The target was a PadR family transcriptional regulator from Glutamicibacter, or possibly one domain of it, and the binder was a 124-residue nanobody (VHH).

Target sequence: MRGTKTYNQLKRAFLPFAVLKSIQQGHTHGYAILQELEAMEISGIKSGTLYPLLRTLEEDGLVAATWETSDRGPARKIFELTADGKRNFEEMRNWIDTLT

Starting nanobody: QVQLVESGGGLVQAGGSLRLSCAASERISSLGAVGWFRQAPGKEREFVAAIIISNDRTDYADSVKGRFTISRDNNKNTISLQMNSLKPEDTAVYYCAALDPDIGDWGNEDDVHWGQGTQVTVSS

Backbone model:
């Protein structure tokens, strides 16, 4: 069952929810989000897919991005859920729960 | 793919100055960030300085703050690194680097456009 085309299409359709979940869990920059998506078994997501999605989520008012300096290196974009993002995440989660 | 070409490296005595330049094959204004990294022999490549294109914010590694200045020249389509008060520990290959507009961090080297590097040697 895992690895079927239909199963993988379903997981990819949930990618926006998975990204919001990752940010809600404290994975606030692109590299950490990519690692968490792999841990969720949503494999093969690359920066070229993730960053356009994050831009769409920001344009929709669900996440906010800022450039932050860290002691370890150059500035990076940090993503956080907005109030609407948290609400949307909970609504999506509740709807997904009704399917199971 | 943007191409980046560094120039201005060389040999200089401690306390001296050098100015590195990086020419880009595309308009710098169309990139997300541009900057400089360096790699000394036997060490990992490390961040030196960057400009975030969207807001012209500059960031510097602590080891170079107050001595190095990154700037961009829109007319020449170049990024420059003015390096003053050079020390022997500044000896390294200096790489120009850039991120596409969507890319939000430098942590994945596959996401970074790298120049070929230019050698800077600071003698004591």

Residues are numbered sequentially along each chain, without an antibody numbering scheme. The site on the target included helical residues (Gly30, Tyr31, Ser47, Tyr51, Pro52, Arg55), strand residues (Trp67, Arg76, Lys77) and loop residues (His29, Thr69, Pro74, Ala75). All structures and changes in binding came from computation, and none from experiment. In each round, a script made substitutions in the template, the best nanobody so far, and the variant was compared with that template.

Round 1 introduced P101L in CDR3, where the proline only grazed target Lys77. The substitution was predicted to weaken binding. The variant could not be placed reliably on the target, and so marginal an original contact does not explain the loss.

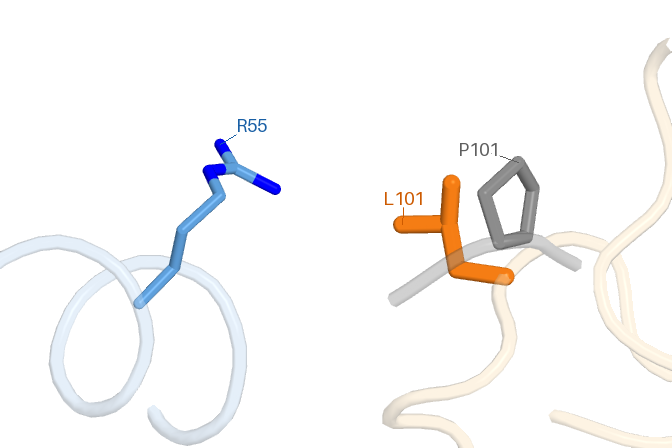
P101L overlaid on the template pose near target Arg55, with the old side chain gray, the new one orange and target residues blue. The close-ups each come from a single predicted structure, whose polar contacts are dashed; some don't hold up in repeat predictions, and the text doesn't count them.

Round 2 made D105Y in CDR3. The aspartate hydrogen-bonded to target Tyr51 and the backbone of Gly30 and Tyr31, and lay against Arg76. Predicted binding was essentially unchanged, and the template was kept. The tyrosine rested on target Tyr31 and Arg76, while the aspartate's hydrogen bonds disappeared, as did that from binder Gly104 to target Tyr51. Aromatic packing may have offset the lost polar contacts.

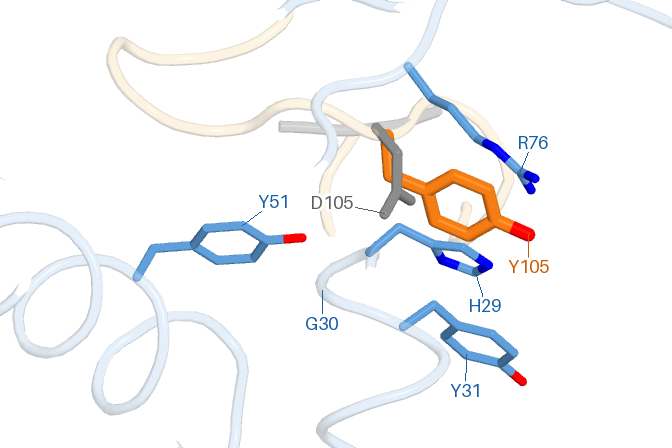
D105Y with target Gly30, Tyr31, Tyr51 and Arg76.

Round 3 combined G104N/D111R, both in CDR3. The Gly104 backbone hydrogen-bonded to target Tyr51 and the backbone of Lys77, and Asp111 to target Ser47. This variant was a much poorer predicted binder, with no dependable pose. A side chain at 104 could have crowded the close backbone approach, and arginine reversed the charge at 111, but the effects could not be separated.

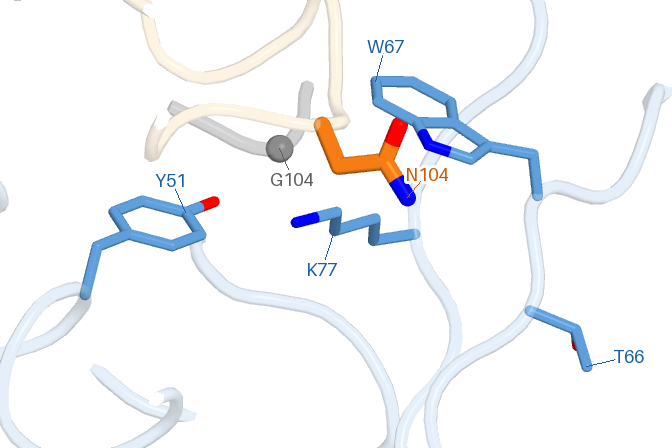
G104N overlaid on the template pose, with target Tyr51, Trp67 and Lys77.

In round 4, I52Y/D105W replaced the CDR2 isoleucine lying against target Trp67 and the aspartate bonded to target Gly30, Tyr31 and Tyr51. The pair was predicted to weaken binding greatly, and the binding mode became uncertain. Tryptophan may have exceeded the room that accommodated tyrosine at 105, although it was not tested alone.

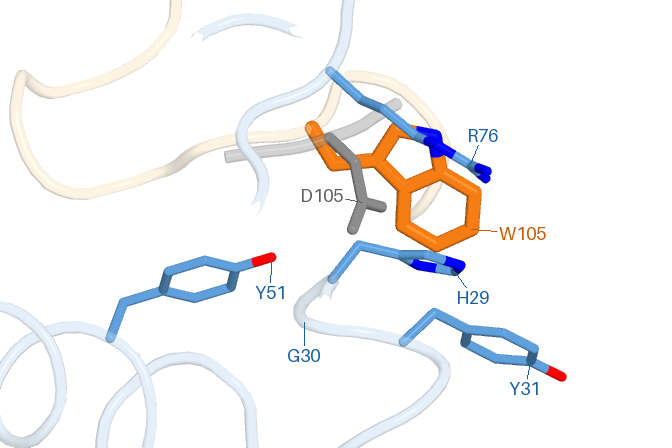
D105W with target Gly30, Tyr31, Tyr51 and Arg76.

Round 5 tested I52L/D111K, altering the contacts with target Trp67 and Ser47, respectively. The result was a far poorer predicted binder that lacked a well-defined pose. Leucine branches differently from isoleucine, and lysine cannot accept a hydrogen bond as aspartate does, so either could have contributed.

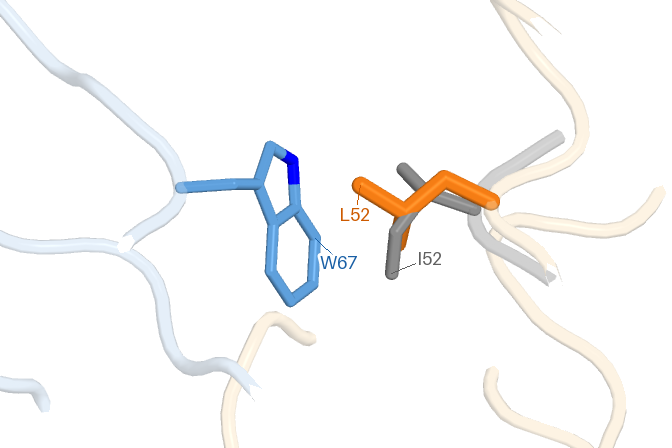
I52L overlaid on the template pose, beside target Trp67.

G104I/N108W followed in round 6. Gly104 bonded through its backbone to target Tyr51 and Lys77, and Asn108, also in CDR3, lay against target Tyr31. Together the substitutions were predicted to weaken binding sharply. No trustworthy complex emerged, possibly because the added bulk kept the loop from seating against the target.

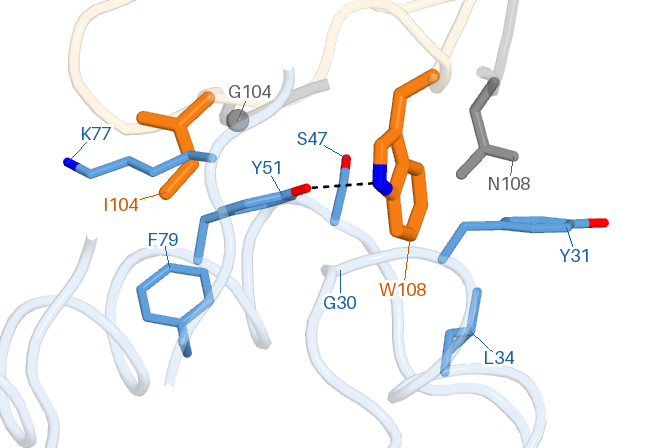
G104I/N108W with target Tyr31, Ser47, Tyr51 and Lys77.

Round 7 made the single substitution D111A, at the aspartate hydrogen-bonded to target Ser47. The variant was a much poorer predicted binder and could not be positioned with confidence. Because alanine adds no bulk, the loss suggested that the carboxylate itself mattered, through its bond to the serine or by organizing CDR3. Its absence might also have sufficed to explain rounds 3 and 5.

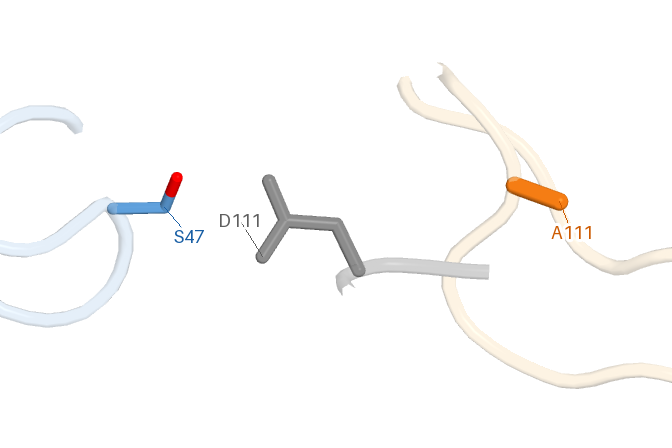
D111A overlaid on the template pose, beside target Ser47.

Round 8 paired R57E/N108S. Arg57 in CDR2 hydrogen-bonded to target Thr69 and the backbone of Trp67, and Asn108 touched target Tyr31. Predicted binding stayed about level, and the template was retained. Neither new residue held a persistent contact, and framework Phe47 of the binder no longer touched target Gly73. The original contacts at 57 and 108 therefore appeared dispensable.

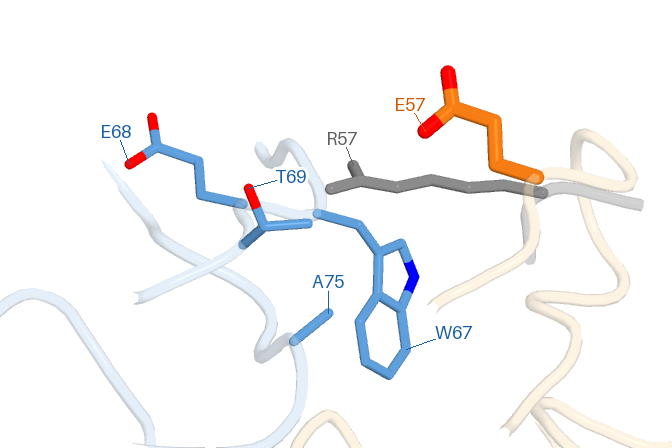
R57E with target Trp67, Glu68, Thr69 and Ala75.

In round 9, I52T/D59E changed the CDR2 residues that lay against target Trp67 and hydrogen-bonded to target Thr69, respectively. The combination was predicted to weaken binding, and its pose was unresolved. Threonine offers the indole less nonpolar surface, and the longer glutamate may have misplaced the carboxylate, but neither explanation was isolated.

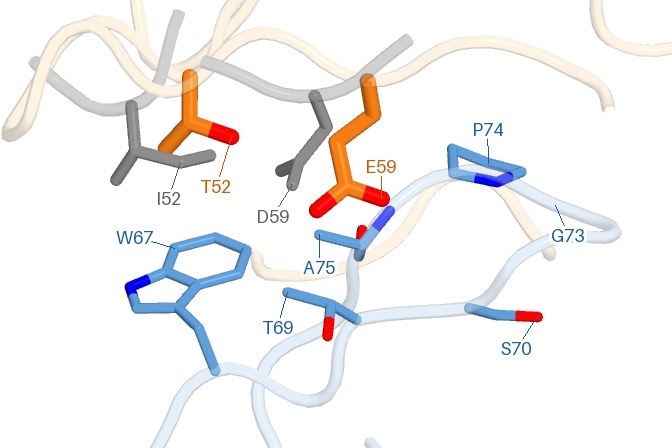
I52T/D59E with target Trp67, Thr69, Pro74 and Ala75.

Round 10 introduced R57L/D102I. Arg57 hydrogen-bonded to target Trp67 and Thr69, and Asp102 in CDR3 formed a salt bridge with target Arg55. This variant was a better predicted binder and became the template. Leu57 settled against target Thr69, and Ile102 against Tyr51, Pro52 and Arg55. Binder Asp59 gained contact with target Ala75, while binder Phe47 lost target Gly73. Both substitutions exchanged polar interactions for nonpolar packing, and this round alone could not apportion the gain.

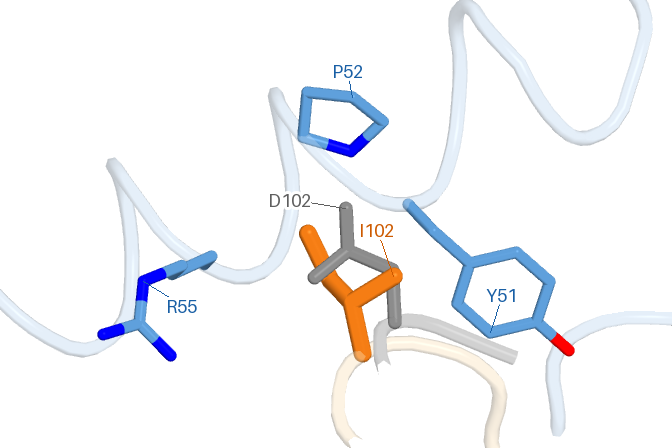
D102I with target Tyr51, Pro52 and Arg55.

Round 11 tested I103F/D111Y in CDR3, where Ile103 rested on target Tyr51 and Asp111 bonded to target Ser47. The pair was predicted to weaken binding severely, leaving no credible pose. Removal of the carboxylate at 111 was a plausible cause, so little could be concluded about phenylalanine at 103.

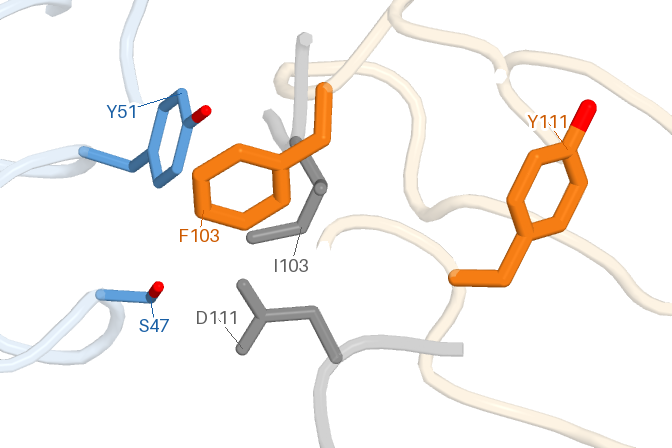
I103F/D111Y overlaid on the template pose, with target Ser47 and Tyr51.

Round 12 made the reversion I102D, replacing the isoleucine that lay against target Tyr51, Pro52 and Arg55. It was predicted to strengthen binding, and the variant, now differing from the start only by R57L, became the template. The salt bridge to target Arg55 returned, and binder Asn108 picked up contact with target Tyr31. Isoleucine's packing apparently had not repaid the lost charge pair. The gain in round 10 could thus be assigned to Leu57, whose nonpolar side chain probably suited the surface around target Thr69.

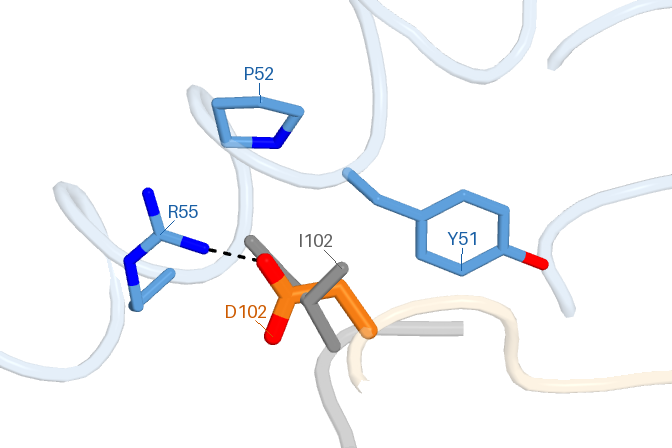
I102D with target Tyr51, Pro52 and Arg55.

Round 13 examined I52Y alone, at the isoleucine touching target Trp67. The variant was a comparable predicted binder and was not carried forward. Tyr52 contacted target Trp67 and Ala75, binder Asn55 hydrogen-bonded to target Thr66 and the Trp67 backbone, and binder Leu57 reached target Glu68. However, binder Asp59 lost its packing with target Thr69 and Ala75, and binder Gly104 its bond to target Tyr51. The gains and losses seemed to cancel.

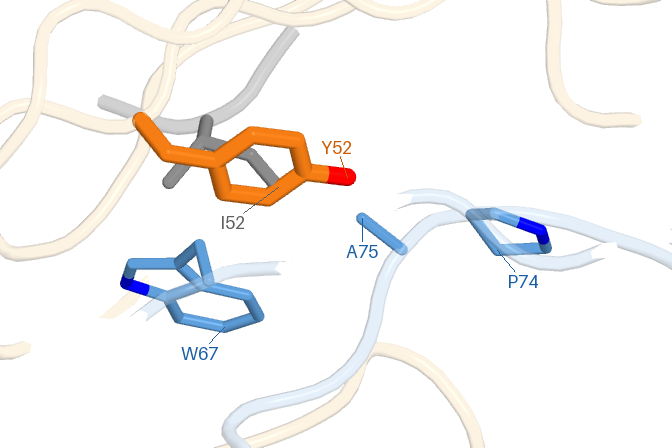
I52Y with target Trp67, Pro74 and Ala75.

In round 14, D105H/W106M altered adjacent CDR3 residues. Asp105 hydrogen-bonded to target Gly30, Tyr31 and Tyr51 and touched Arg76, while Trp106 lay against target Pro74. The variant was a far poorer predicted binder, without a reliable pose. Since position 105 had tolerated tyrosine, loss of the favorable indole–proline packing was a reasonable suspect, although histidine could also have been responsible.

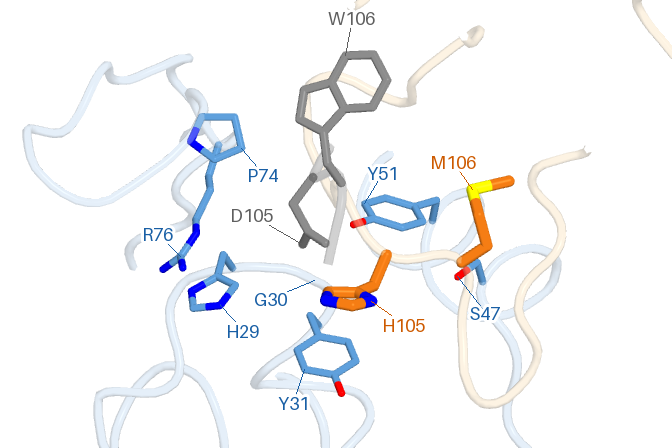
D105H/W106M overlaid on the template pose, with target Tyr31, Tyr51, Pro74 and Arg76.

Round 15 applied D111Y by itself to the partner of target Ser47. It was predicted to weaken binding greatly, and the complex was again ill-defined. Tyrosine's hydroxyl evidently could not stand in for the carboxylate. With both a smaller and a larger replacement disfavored, the position appeared to require the chemistry and reach of aspartate.

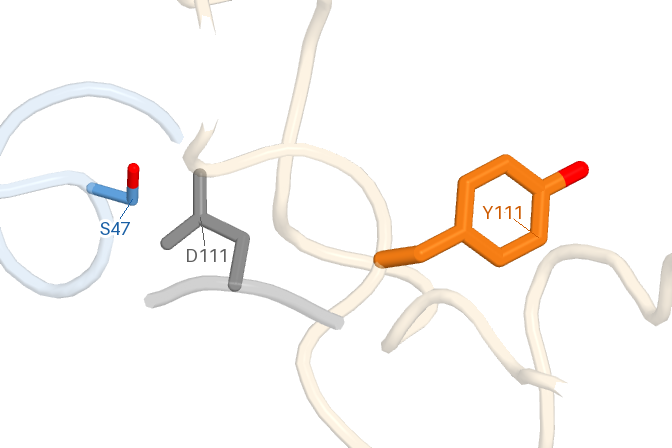
D111Y overlaid on the template pose, beside target Ser47.

Round 16 introduced G107E in CDR3, where the glycine only brushed target Tyr31. The substitution was predicted to strengthen binding and was added to the template. Glu107 lay along target Tyr31 and formed a salt bridge with Arg76, although binder Asp105 lost its hydrogen bond to target Tyr51. Glutamate probably helped by supplying both packing surface and a complementary charge where there had been no side chain.

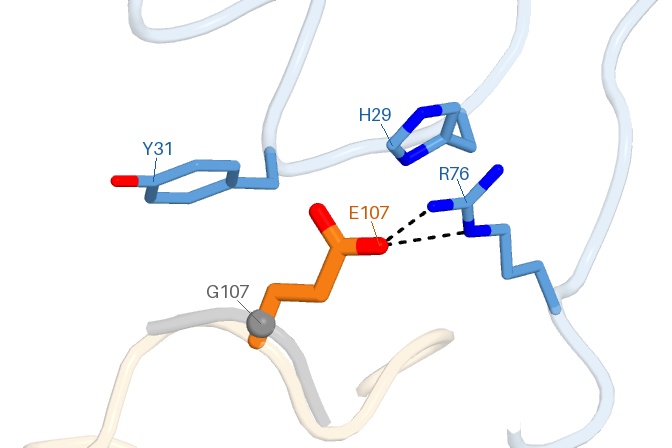
G107E with target His29, Tyr31 and Arg76.

Round 17 made T58L in CDR2, at a threonine in only marginal contact with target Thr69. Predicted binding was little altered, and the template stood. Leu58 made no lasting contact, which suggested that this side chain lay outside the interface. Elsewhere, binder Glu107 gained a hydrogen bond to target His29, and binder Asp59 lost contact with target Pro74.

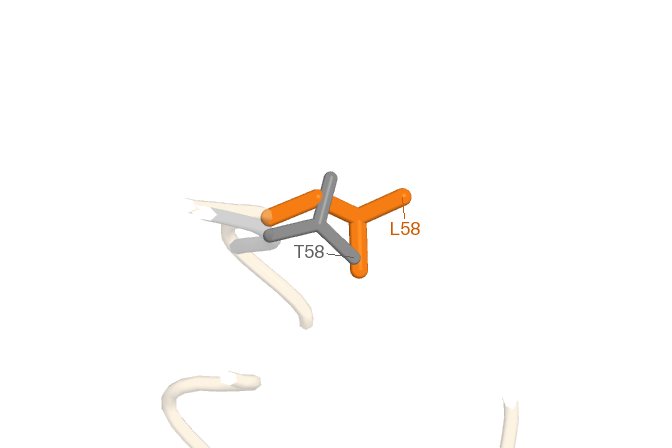
T58L, with no target residue near enough to be drawn.

Round 18 combined P101K/D102L. Pro101 scarcely reached target Lys77, and Asp102 touched target Tyr51 and formed the salt bridge with Arg55. The variant was a better predicted binder and became the template. Lys101 had no stable target contact, whereas Leu102 lay against Tyr51, Pro52 and Arg55. Isoleucine had touched the same residues yet fared worse than aspartate, so contacts alone did not explain the gain. Leucine's shape may have fitted better, or lysine may have adjusted the loop, and neither was tested alone.

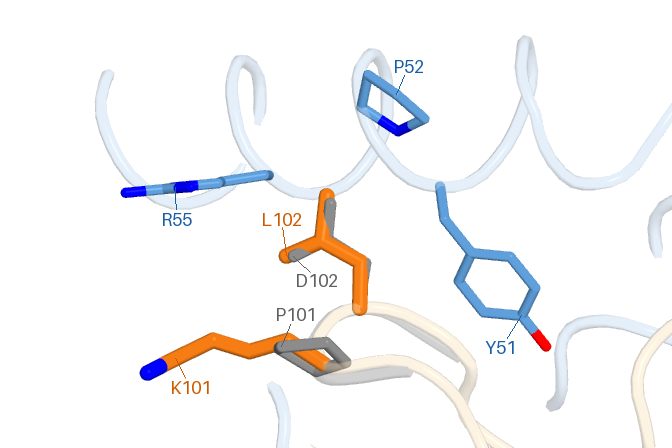
P101K/D102L with target Tyr51, Pro52 and Arg55.

Round 19 tested I52L on its own, at the isoleucine resting on target Trp67. The substitution was predicted to weaken binding greatly and was discarded. Leu52 still touched target Trp67 and also reached Ala75, but binder Leu57 lost its contact with Trp67. The altered branching may have disturbed how these side chains shared the indole, although the contacts hardly accounted for so large a loss, given that tyrosine had been tolerated.

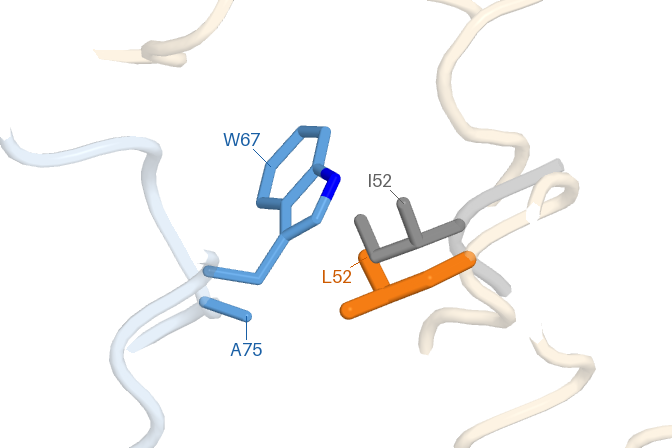
I52L with target Trp67 and Ala75.

The best design overall was that of round 18, carrying R57L/P101K/D102L/G107E. It was a far better predicted binder than the starting nanobody, and its interface was modelled with confidence.

Final nanobody: QVQLVESGGGLVQAGGSLRLSCAASERISSLGAVGWFRQAPGKEREFVAAIIISNDLTDYADSVKGRFTISRDNNKNTISLQMNSLKPEDTAVYYCAALDKLIGDWENEDDVHWGQGTQVTVSS

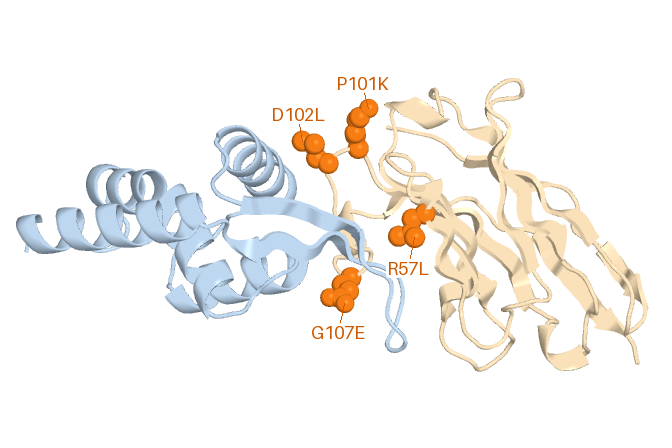
The final complex, with the target pale blue, the binder pale orange and the side chains that differ from the start as orange spheres.

Taken together, the predictions favored an interface carried mainly by CDR3. The clearest preference was for binder Asp111 opposite target Ser47, as every variant that replaced it was a much poorer predicted binder. Glutamate at 107 was favored for packing along target Tyr31 and pairing with Arg76. At 102, the surface formed by target Tyr51, Pro52 and Arg55 accepted a salt-bridging aspartate or, alongside Lys101, a leucine, with isoleucine less suitable than aspartate. Binder Ile103 on target Tyr51, Gly104 bonding to Tyr51 and Lys77, and Trp106 on Pro74 appeared worth preserving, although each was changed only in pairs. Position 105 accepted aspartate or tyrosine beside target Tyr31 and Arg76.

In CDR2, the predictions favored leucine at 57 against target Trp67 and Thr69, isoleucine or tyrosine at 52 against Trp67, and, less certainly, aspartate at 59 beside Thr69 and Ala75. They argued against replacing Asp111, against leucine at 52 or 101 and, on the evidence of paired substitutions only, against adding a side chain at 104. Nonpolar packing was not favored uniformly, since even the isomers leucine and isoleucine were not interchangeable beside target Trp67.